The target is the phosphoenolpyruvate-dependent sugar phosphotransferase system component EIIA 2 from Fusobacteriaceae.

Target sequence: MIRKILKEDNIHLNIESKNKEDIINILANSLEKTGDLVNKNIFIEDIFKRESQGITGLESGLAIPHGKSMGVKNTSLAVARLKHPIEWETLDGDPVDLIVLFAVTLEDKNDTHIKILSKVAGNLAEDENVKFLKEVQDKNEIIKILGKEW

Starting minibinder sequence: MTEREAQALVARKYTILRRLRKVFLRFLGDISAGLSEELRQALKQVINDTVDRLFAALYRERARVNA

Here is the predicted structure of the unmutated complex.
Amino acid sequence: MIRKILKEDNIHLNIESKNKEDIINILANSLEKTGDLVNKNIFIEDIFKRESQGITGLESGLAIPHGKSMGVKNTSLAVARLKHPIEWETLDGDPVDLIVLFAVTLEDKNDTHIKILSKVAGNLAEDENVKFLKEVQDKNEIIKILGKEW
Amino acid sequence: MTEREAQALVARKYTILRRLRKVFLRFLGDISAGLSEELRQALKQVINDTVDRLFAALYRERARVNA
Repeated sequence: MIRKILKEDNIHLNIESKNKEDIINILANSLEKTGDLVNKNIFIEDIFKRESQGITGLESGLAIPHGKSMGVKNTSLAVARLKHPIEWETLDGDPVDLIVLFAVTLEDKNDTHIKILSKVAGNLAEDENVKFLKEVQDKNEIIKILGKEW
Repeated sequence: MTEREAQALVARKYTILRRLRKVFLRFLGDISAGLSEELRQALKQVINDTVDRLFAALYRERARVNA
């Protein structure tokens, strides 16, 4: 189920990034390379439009930037775990080092993908899951944690 | 950690958790735009159930700190 929206090639562990703009561009490039975007620039624009409308940074270094965009071909996720935290507007005031980017197509009226995304968000609300996401060394473990049934 | 510091930490967690519910409900609204209201309400319930579990855990922590 989760593997329909999260490919290993869109999981980036232990990477460098300067700031929010940089990591969003890195993850959008990743989604473009996997064929999940129709138009990267439109998608990035829609992500930043959403960022201007409210907080996407949670607690414990986690951010969930997202966008429902005509630039998205396939509803999908991209994940980055950073070597060093970067500035982000968060609930607890701390910087982020774990980013889960949600790309949602306008054309997909299929509720299955939205149910999968909601499950992923629910798993990210659990502190223990976020702790494990920062510790694991294997992309398959990232997929297991984010797709965990409960 | 002092009793006062522990109480302040619990109070801060309550504040963050209330805001977390709002952020997740906004997230769900963003990704589910254009879908049926029945589905949107079912997904909102999943989020609310998750956050309610987190509040219950925090309530137990608060009781332990105040004991």

All structures and changes in binding described here are computed predictions, not laboratory measurements.

## Step 1: position 50

T to V at position 50, in the binder's second helix, leaves predicted binding about the same. Threonine only grazes the target's G122, A125, E126 and W150. Valine, with a methyl in place of the hydroxyl, sits more closely against G122 and W150, but to no clear benefit, and the starting design remains the parent.

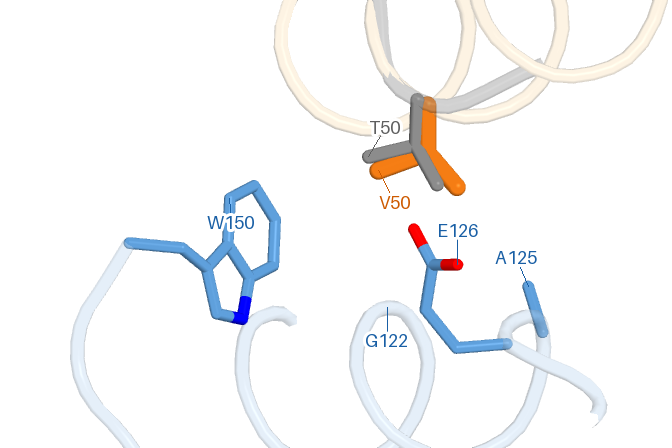
T to V at position 50, with the old side chain in gray, the new one in orange and the target's G122, A125, E126 and W150 in blue. These views use one predicted model apiece and draw its polar contacts as dashes; the description keeps to bonds found in a majority of the models.

## Step 2: position 26

R to Q at position 26, in the first helix, comes out level in the prediction and is not kept. Arginine hydrogen-bonds to the target's Q53 but lies against the target's R50, another positive charge. Glutamine removes the repulsion along with the hydrogen bond and most of the packing, so the effects may cancel.

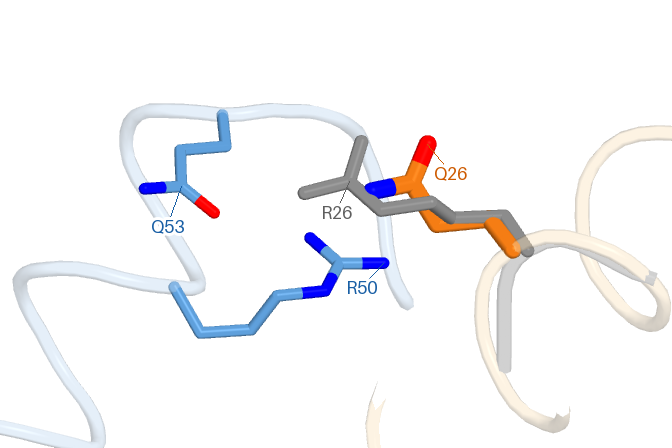
R to Q at position 26, beside the target's R50 and Q53.

## Step 3: position 35

L to H at position 35, in the loop between the helices, gives a far better predicted binder. Leucine contacts only the target's I114. Histidine keeps that contact, rests against the target's K109, and hydrogen-bonds to its D111 and the backbone of its D108. A ring that can both pack and hydrogen-bond seems well suited to this polar edge. Elsewhere, binder K13 gains salt bridges to target E59 and D127. This becomes the parent.

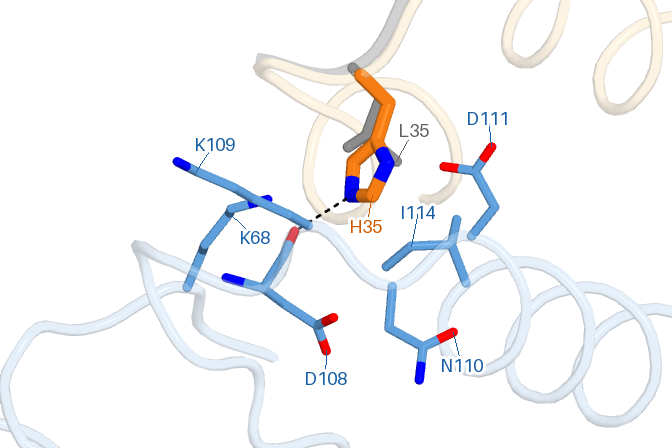
L to H at position 35, among target residues including D108, K109, D111 and I114.

## Step 4: position 35

With H to E at position 35, the design is predicted to bind worse. Glutamate still touches the target's I114 and finds a salt bridge to its K68, but the hydrogen bonds to D108 and D111 disappear, as do the salt bridges from binder K13. Polarity alone is apparently not enough, since a carboxylate cannot donate hydrogen bonds as histidine can. The parent keeps H35.

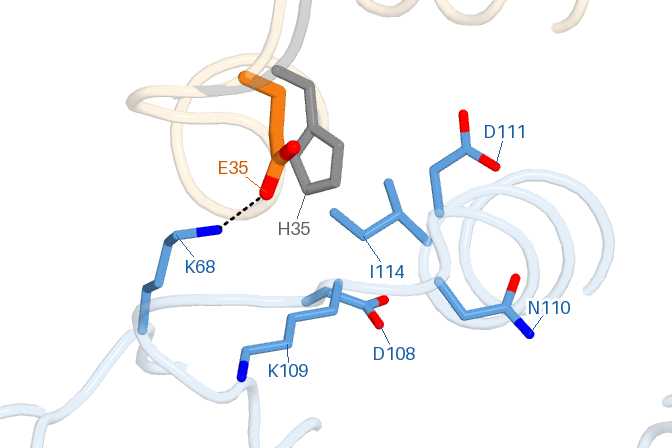
H to E at position 35, with the target's K68, D108, D111 and I114 nearby.

## Step 5: position 20

L to A at position 20, in the first helix, comes out ahead in the prediction. Leucine leans on the target's L91, whereas alanine hardly reaches L91 or L58. The new contacts lie elsewhere: binder F24, L28 and I47 meet target L124, S118 and A121, respectively. The smaller side chain may let the helices settle differently, outweighing the loss of binder K13's salt bridges and of binder L54's packing against target A125. A20 is carried forward.

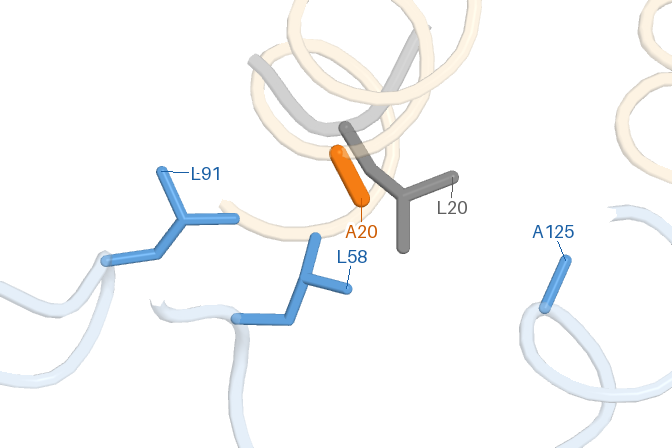
L to A at position 20, shown with the target's L58, L91 and A125.

## Step 6: position 30

D to P at position 30 brings a large predicted loss and is dropped. Aspartate, late in the first helix, forms a salt bridge with the target's R50 and both touches and hydrogen-bonds to its H66. The proline variant cannot be placed reliably on the target, so its contacts are unknown. Proline lacks the carboxylate and probably also distorts the helix, and either could account for the loss.

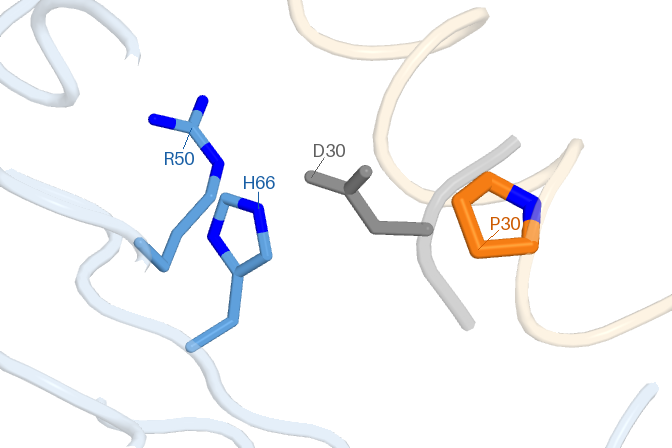
D to P at position 30, with the target's R50 and H66.

## Step 7: positions 16, 24 and 54

Together, I to R at position 16, F to M at position 24 and L to K at position 54 underperform in silico. Binder R16 adds a salt bridge to target E59, and K54 trades leucine's contact with target E126 for bonds to D127 and the A125 backbone. However, methionine loses phenylalanine's contact with target I64, and binder I31 lets go of target K68 and I114. Thinner hydrophobic packing may outweigh the new charge pairs, though no single mutation can be blamed. None is kept.

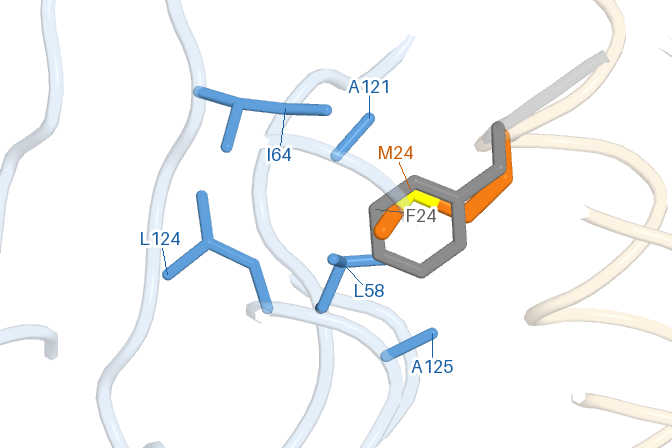
F to M at position 24, among the target's L58, I64, A121, L124 and A125.

## Step 8: position 43

The prediction hardly moves with L to G at position 43, in the second helix. Leucine lies across the target's I114, K115 and S118, while glycine just brushes S118. Binder L39 picks up a contact with I114, which may compensate. The parent is unchanged.

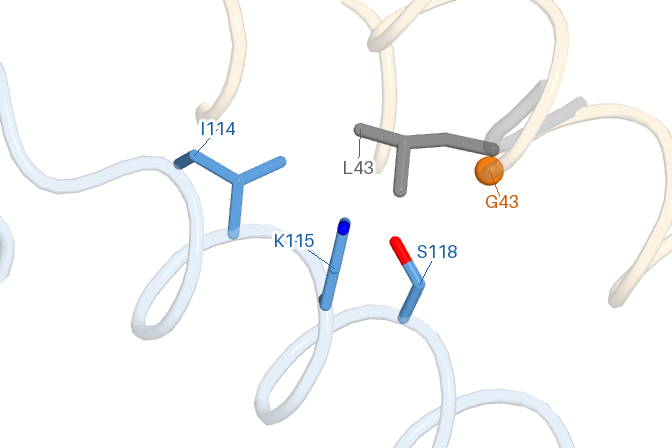
L to G at position 43, opposite the target's I114, K115 and S118.

## Step 9: position 53

R to Y at position 53 makes a poorer predicted binder. Arginine reaches from the second helix to form a salt bridge with the target's E126, and tyrosine finds no lasting contact. This acidic target loop appears to favor a positive partner, and the binder keeps R53.

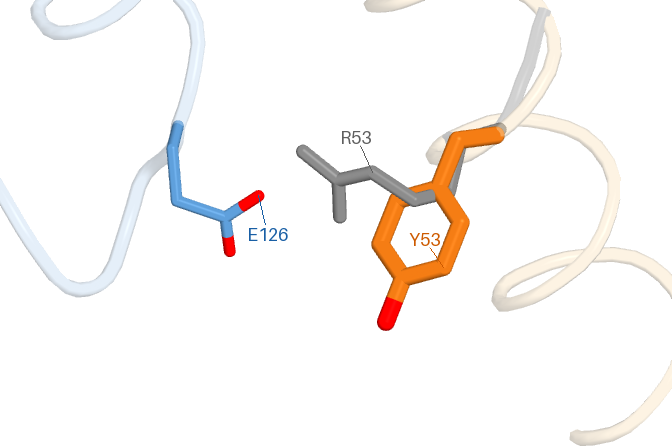
R to Y at position 53, near the target's E126.

## Step 10: position 50

On the current parent, T to V at position 50 is a predicted gain and is kept. Threonine skims the target's G122, A125 and W150, whereas valine packs against E126 and W150. The same mutation was neutral in step 1, so extra hydrophobicity cannot be the whole explanation. The binder has since acquired H35 and A20, which may seat the second helix where valine is more useful.

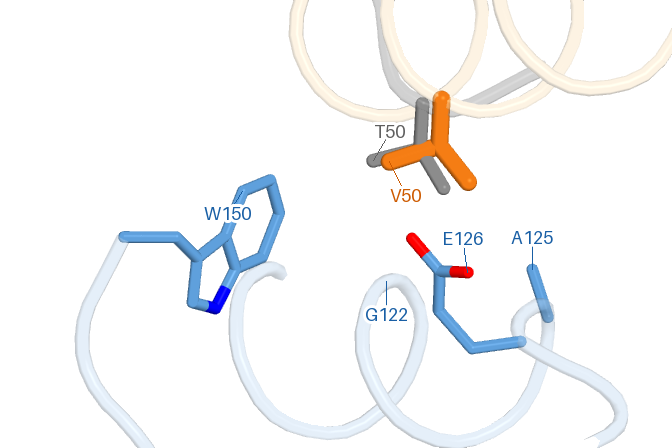
T to V at position 50, facing the target's G122, A125, E126 and W150.

## Step 11: positions 19, 26 and 54

Combining R to W at position 19, R to L at position 26 and L to I at position 54 puts the design far behind in the prediction. Tryptophan stays against the target's L91 but loses arginine's hydrogen bond to that backbone. Binder L26 gives up target R50 and Q53, while I54 sits closer against target E126. Lost polar contacts may contribute, but the Q53 bond was dispensable in step 2, and the contacts do not readily explain so large a drop. The parent stays.

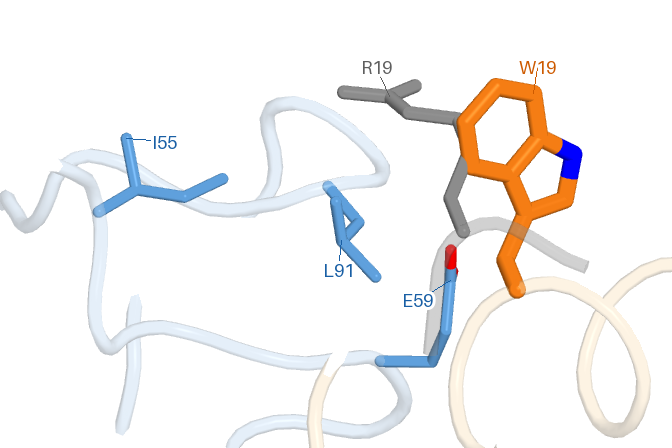
R to W at position 19, beside the target's I55, E59 and L91.

## Step 12: positions 43 and 54

L to G at position 43 with L to R at position 54 outperforms the parent in silico, and both are carried forward. Glycine again sheds packing as binder L39 meets target I114. At position 54, leucine only skirted the target's A125 and E126, but arginine forms salt bridges with its E59 and D127 and hydrogen-bonds to the A125 backbone. Binder R12 and I16 also engage target D92, while I31 loses target K68 and I114.

Since G43 alone was neutral, charge pairing by R54 is the likelier source of the gain, although that comparison used an earlier parent.

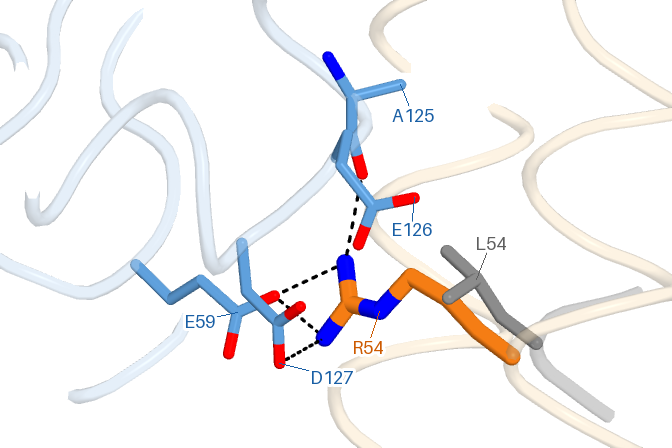
L to R at position 54, with the target's E59, A125, E126 and D127.

## Step 13: position 59

Y to D at position 59 makes no appreciable difference to predicted binding and is not kept. Neither side chain, far along the second helix, holds a contact with the target. A new contact between binder V23 and target I55 brings no evident advantage.

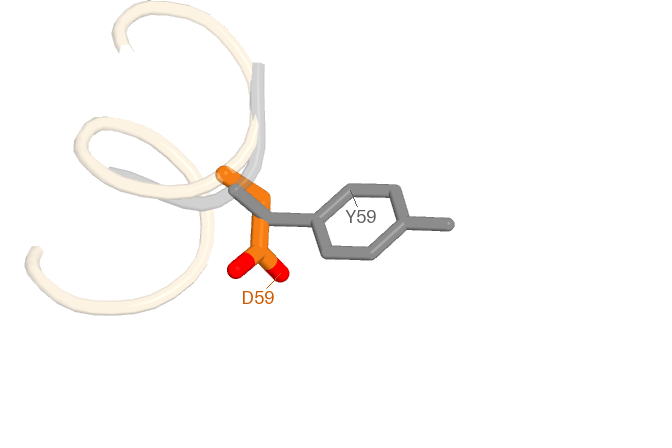
Y to D at position 59, with no target residue close enough to be drawn.

## Step 14: position 19

R to G at position 19, in the first helix, is predicted to bind about as well as the parent, which is retained. Glycine loses the hydrogen bond to the target's L91 backbone and nearly all the packing there, while binder V23 gains target I55. The arginine seems to matter less than its contacts suggest.

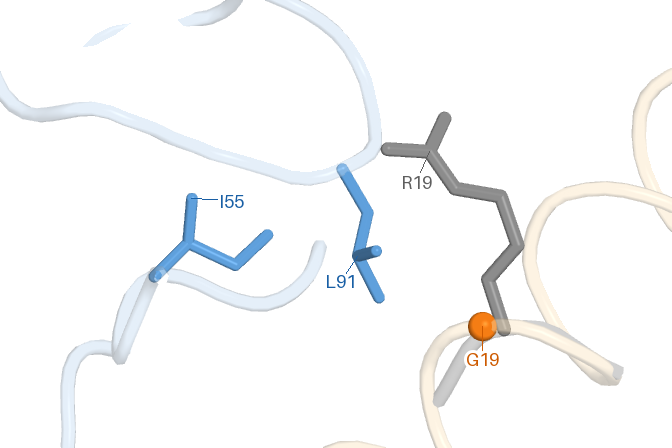
R to G at position 19, near the target's I55 and L91.

## Step 15: positions 20, 35 and 39

A predicted loss follows from A to E at position 20, H to E at position 35 and L to V at position 39. Binder E20 contacts target L58 and L91 but brings a negative charge near target E59. E35 again exchanges histidine's hydrogen bonds for a salt bridge to target K68, and V39 no longer reaches target K115. The mutation at position 35 was unfavorable alone in step 4, so it probably contributes; the share of the others is unclear. All are discarded.

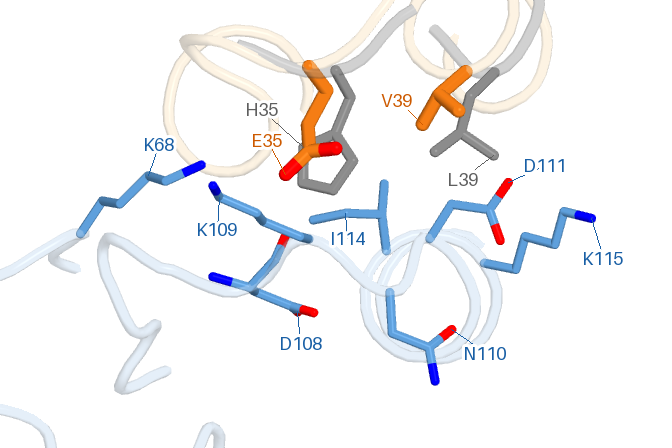
H to E at position 35 and L to V at position 39, with target residues including K68, D108, D111, I114 and K115.

## Step 16: position 39

L to A at position 39, early in the second helix, is neutral in silico and is not adopted. Of leucine's contacts with the target's D111, I114 and K115, alanine keeps only D111, while binder H35 adds target N110. Bulk here appears unnecessary, even with glycine at position 43.

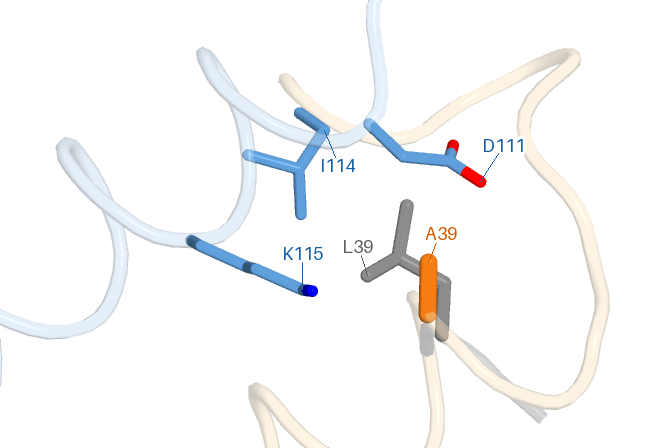
L to A at position 39, opposite the target's D111, I114 and K115.

## Step 17: positions 19, 28 and 59

R to G at position 19, L to I at position 28 and Y to D at position 59 together give a better predicted binder, and all are kept. G19 largely releases target L91, binder D59 stays clear of the target, and V23 gains target I55. In the first helix, I28 rests on target S118 just as leucine did. The mutations at 19 and 59 were each neutral on this parent, which points to isoleucine or to the combination, but the contacts do not show why.

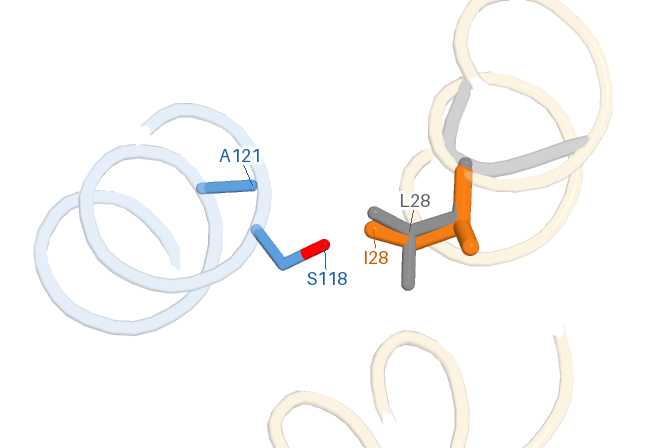
L to I at position 28, beside the target's S118 and A121.

## What the predictions favor

The design from step 17 is the best of the series and is predicted to bind far better than the start, with a confidently modelled interface. It carries G19, A20, I28, H35, G43, V50, R54 and D59.

Final sequence: MTEREAQALVARKYTILRGARKVFLRFIGDISAGHSEELRQAGKQVINDVVDRRFAALDRERARVNA

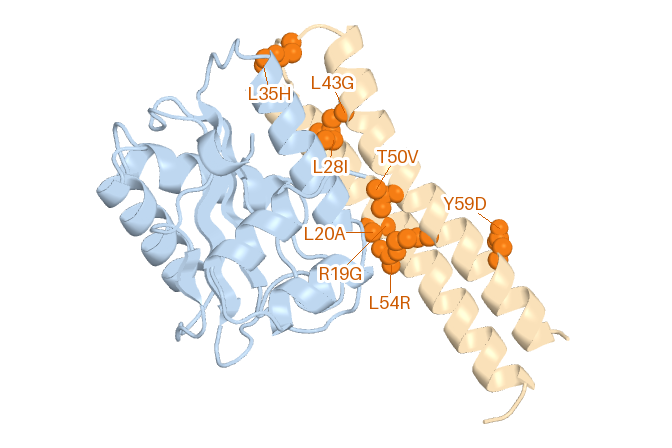
The whole final complex, with the target in pale blue, the binder in pale orange and the side chains that differ from the start as orange spheres.

The modelled interface has a hydrophobic center, where binder V23, F24, F27 and I31 cover a target surface that includes L58, I64, F102, L117 and A121. Only F24 was varied, and only alongside other mutations, so the case for aromatic and aliphatic side chains here rests mainly on the structure. Nearby, the predictions favor a small residue at binder position 20 and, with A20 and H35 present, valine at 50 against target W150. Isoleucine at 28 is favored in combination with G19 and D59.

Around that center, the predictions favor specific polar partners. Histidine at binder position 35, hydrogen-bonding to target D108 and D111, gives the clearest gain. Aspartate at 30 suits target R50 and H66, and arginines at 53 and 54 complement the target's acidic E59, E126 and D127.

Binder positions 19, 39, 43 and 59 tolerate smaller side chains, and 26 tolerates glutamine. The predictions argue against proline at 30, glutamate at 35 and tyrosine at 53, and against the combination of W19, L26 and I54. A new salt bridge is no assurance of a predicted gain when it comes at the expense of the loop's hydrogen bonds or the central packing.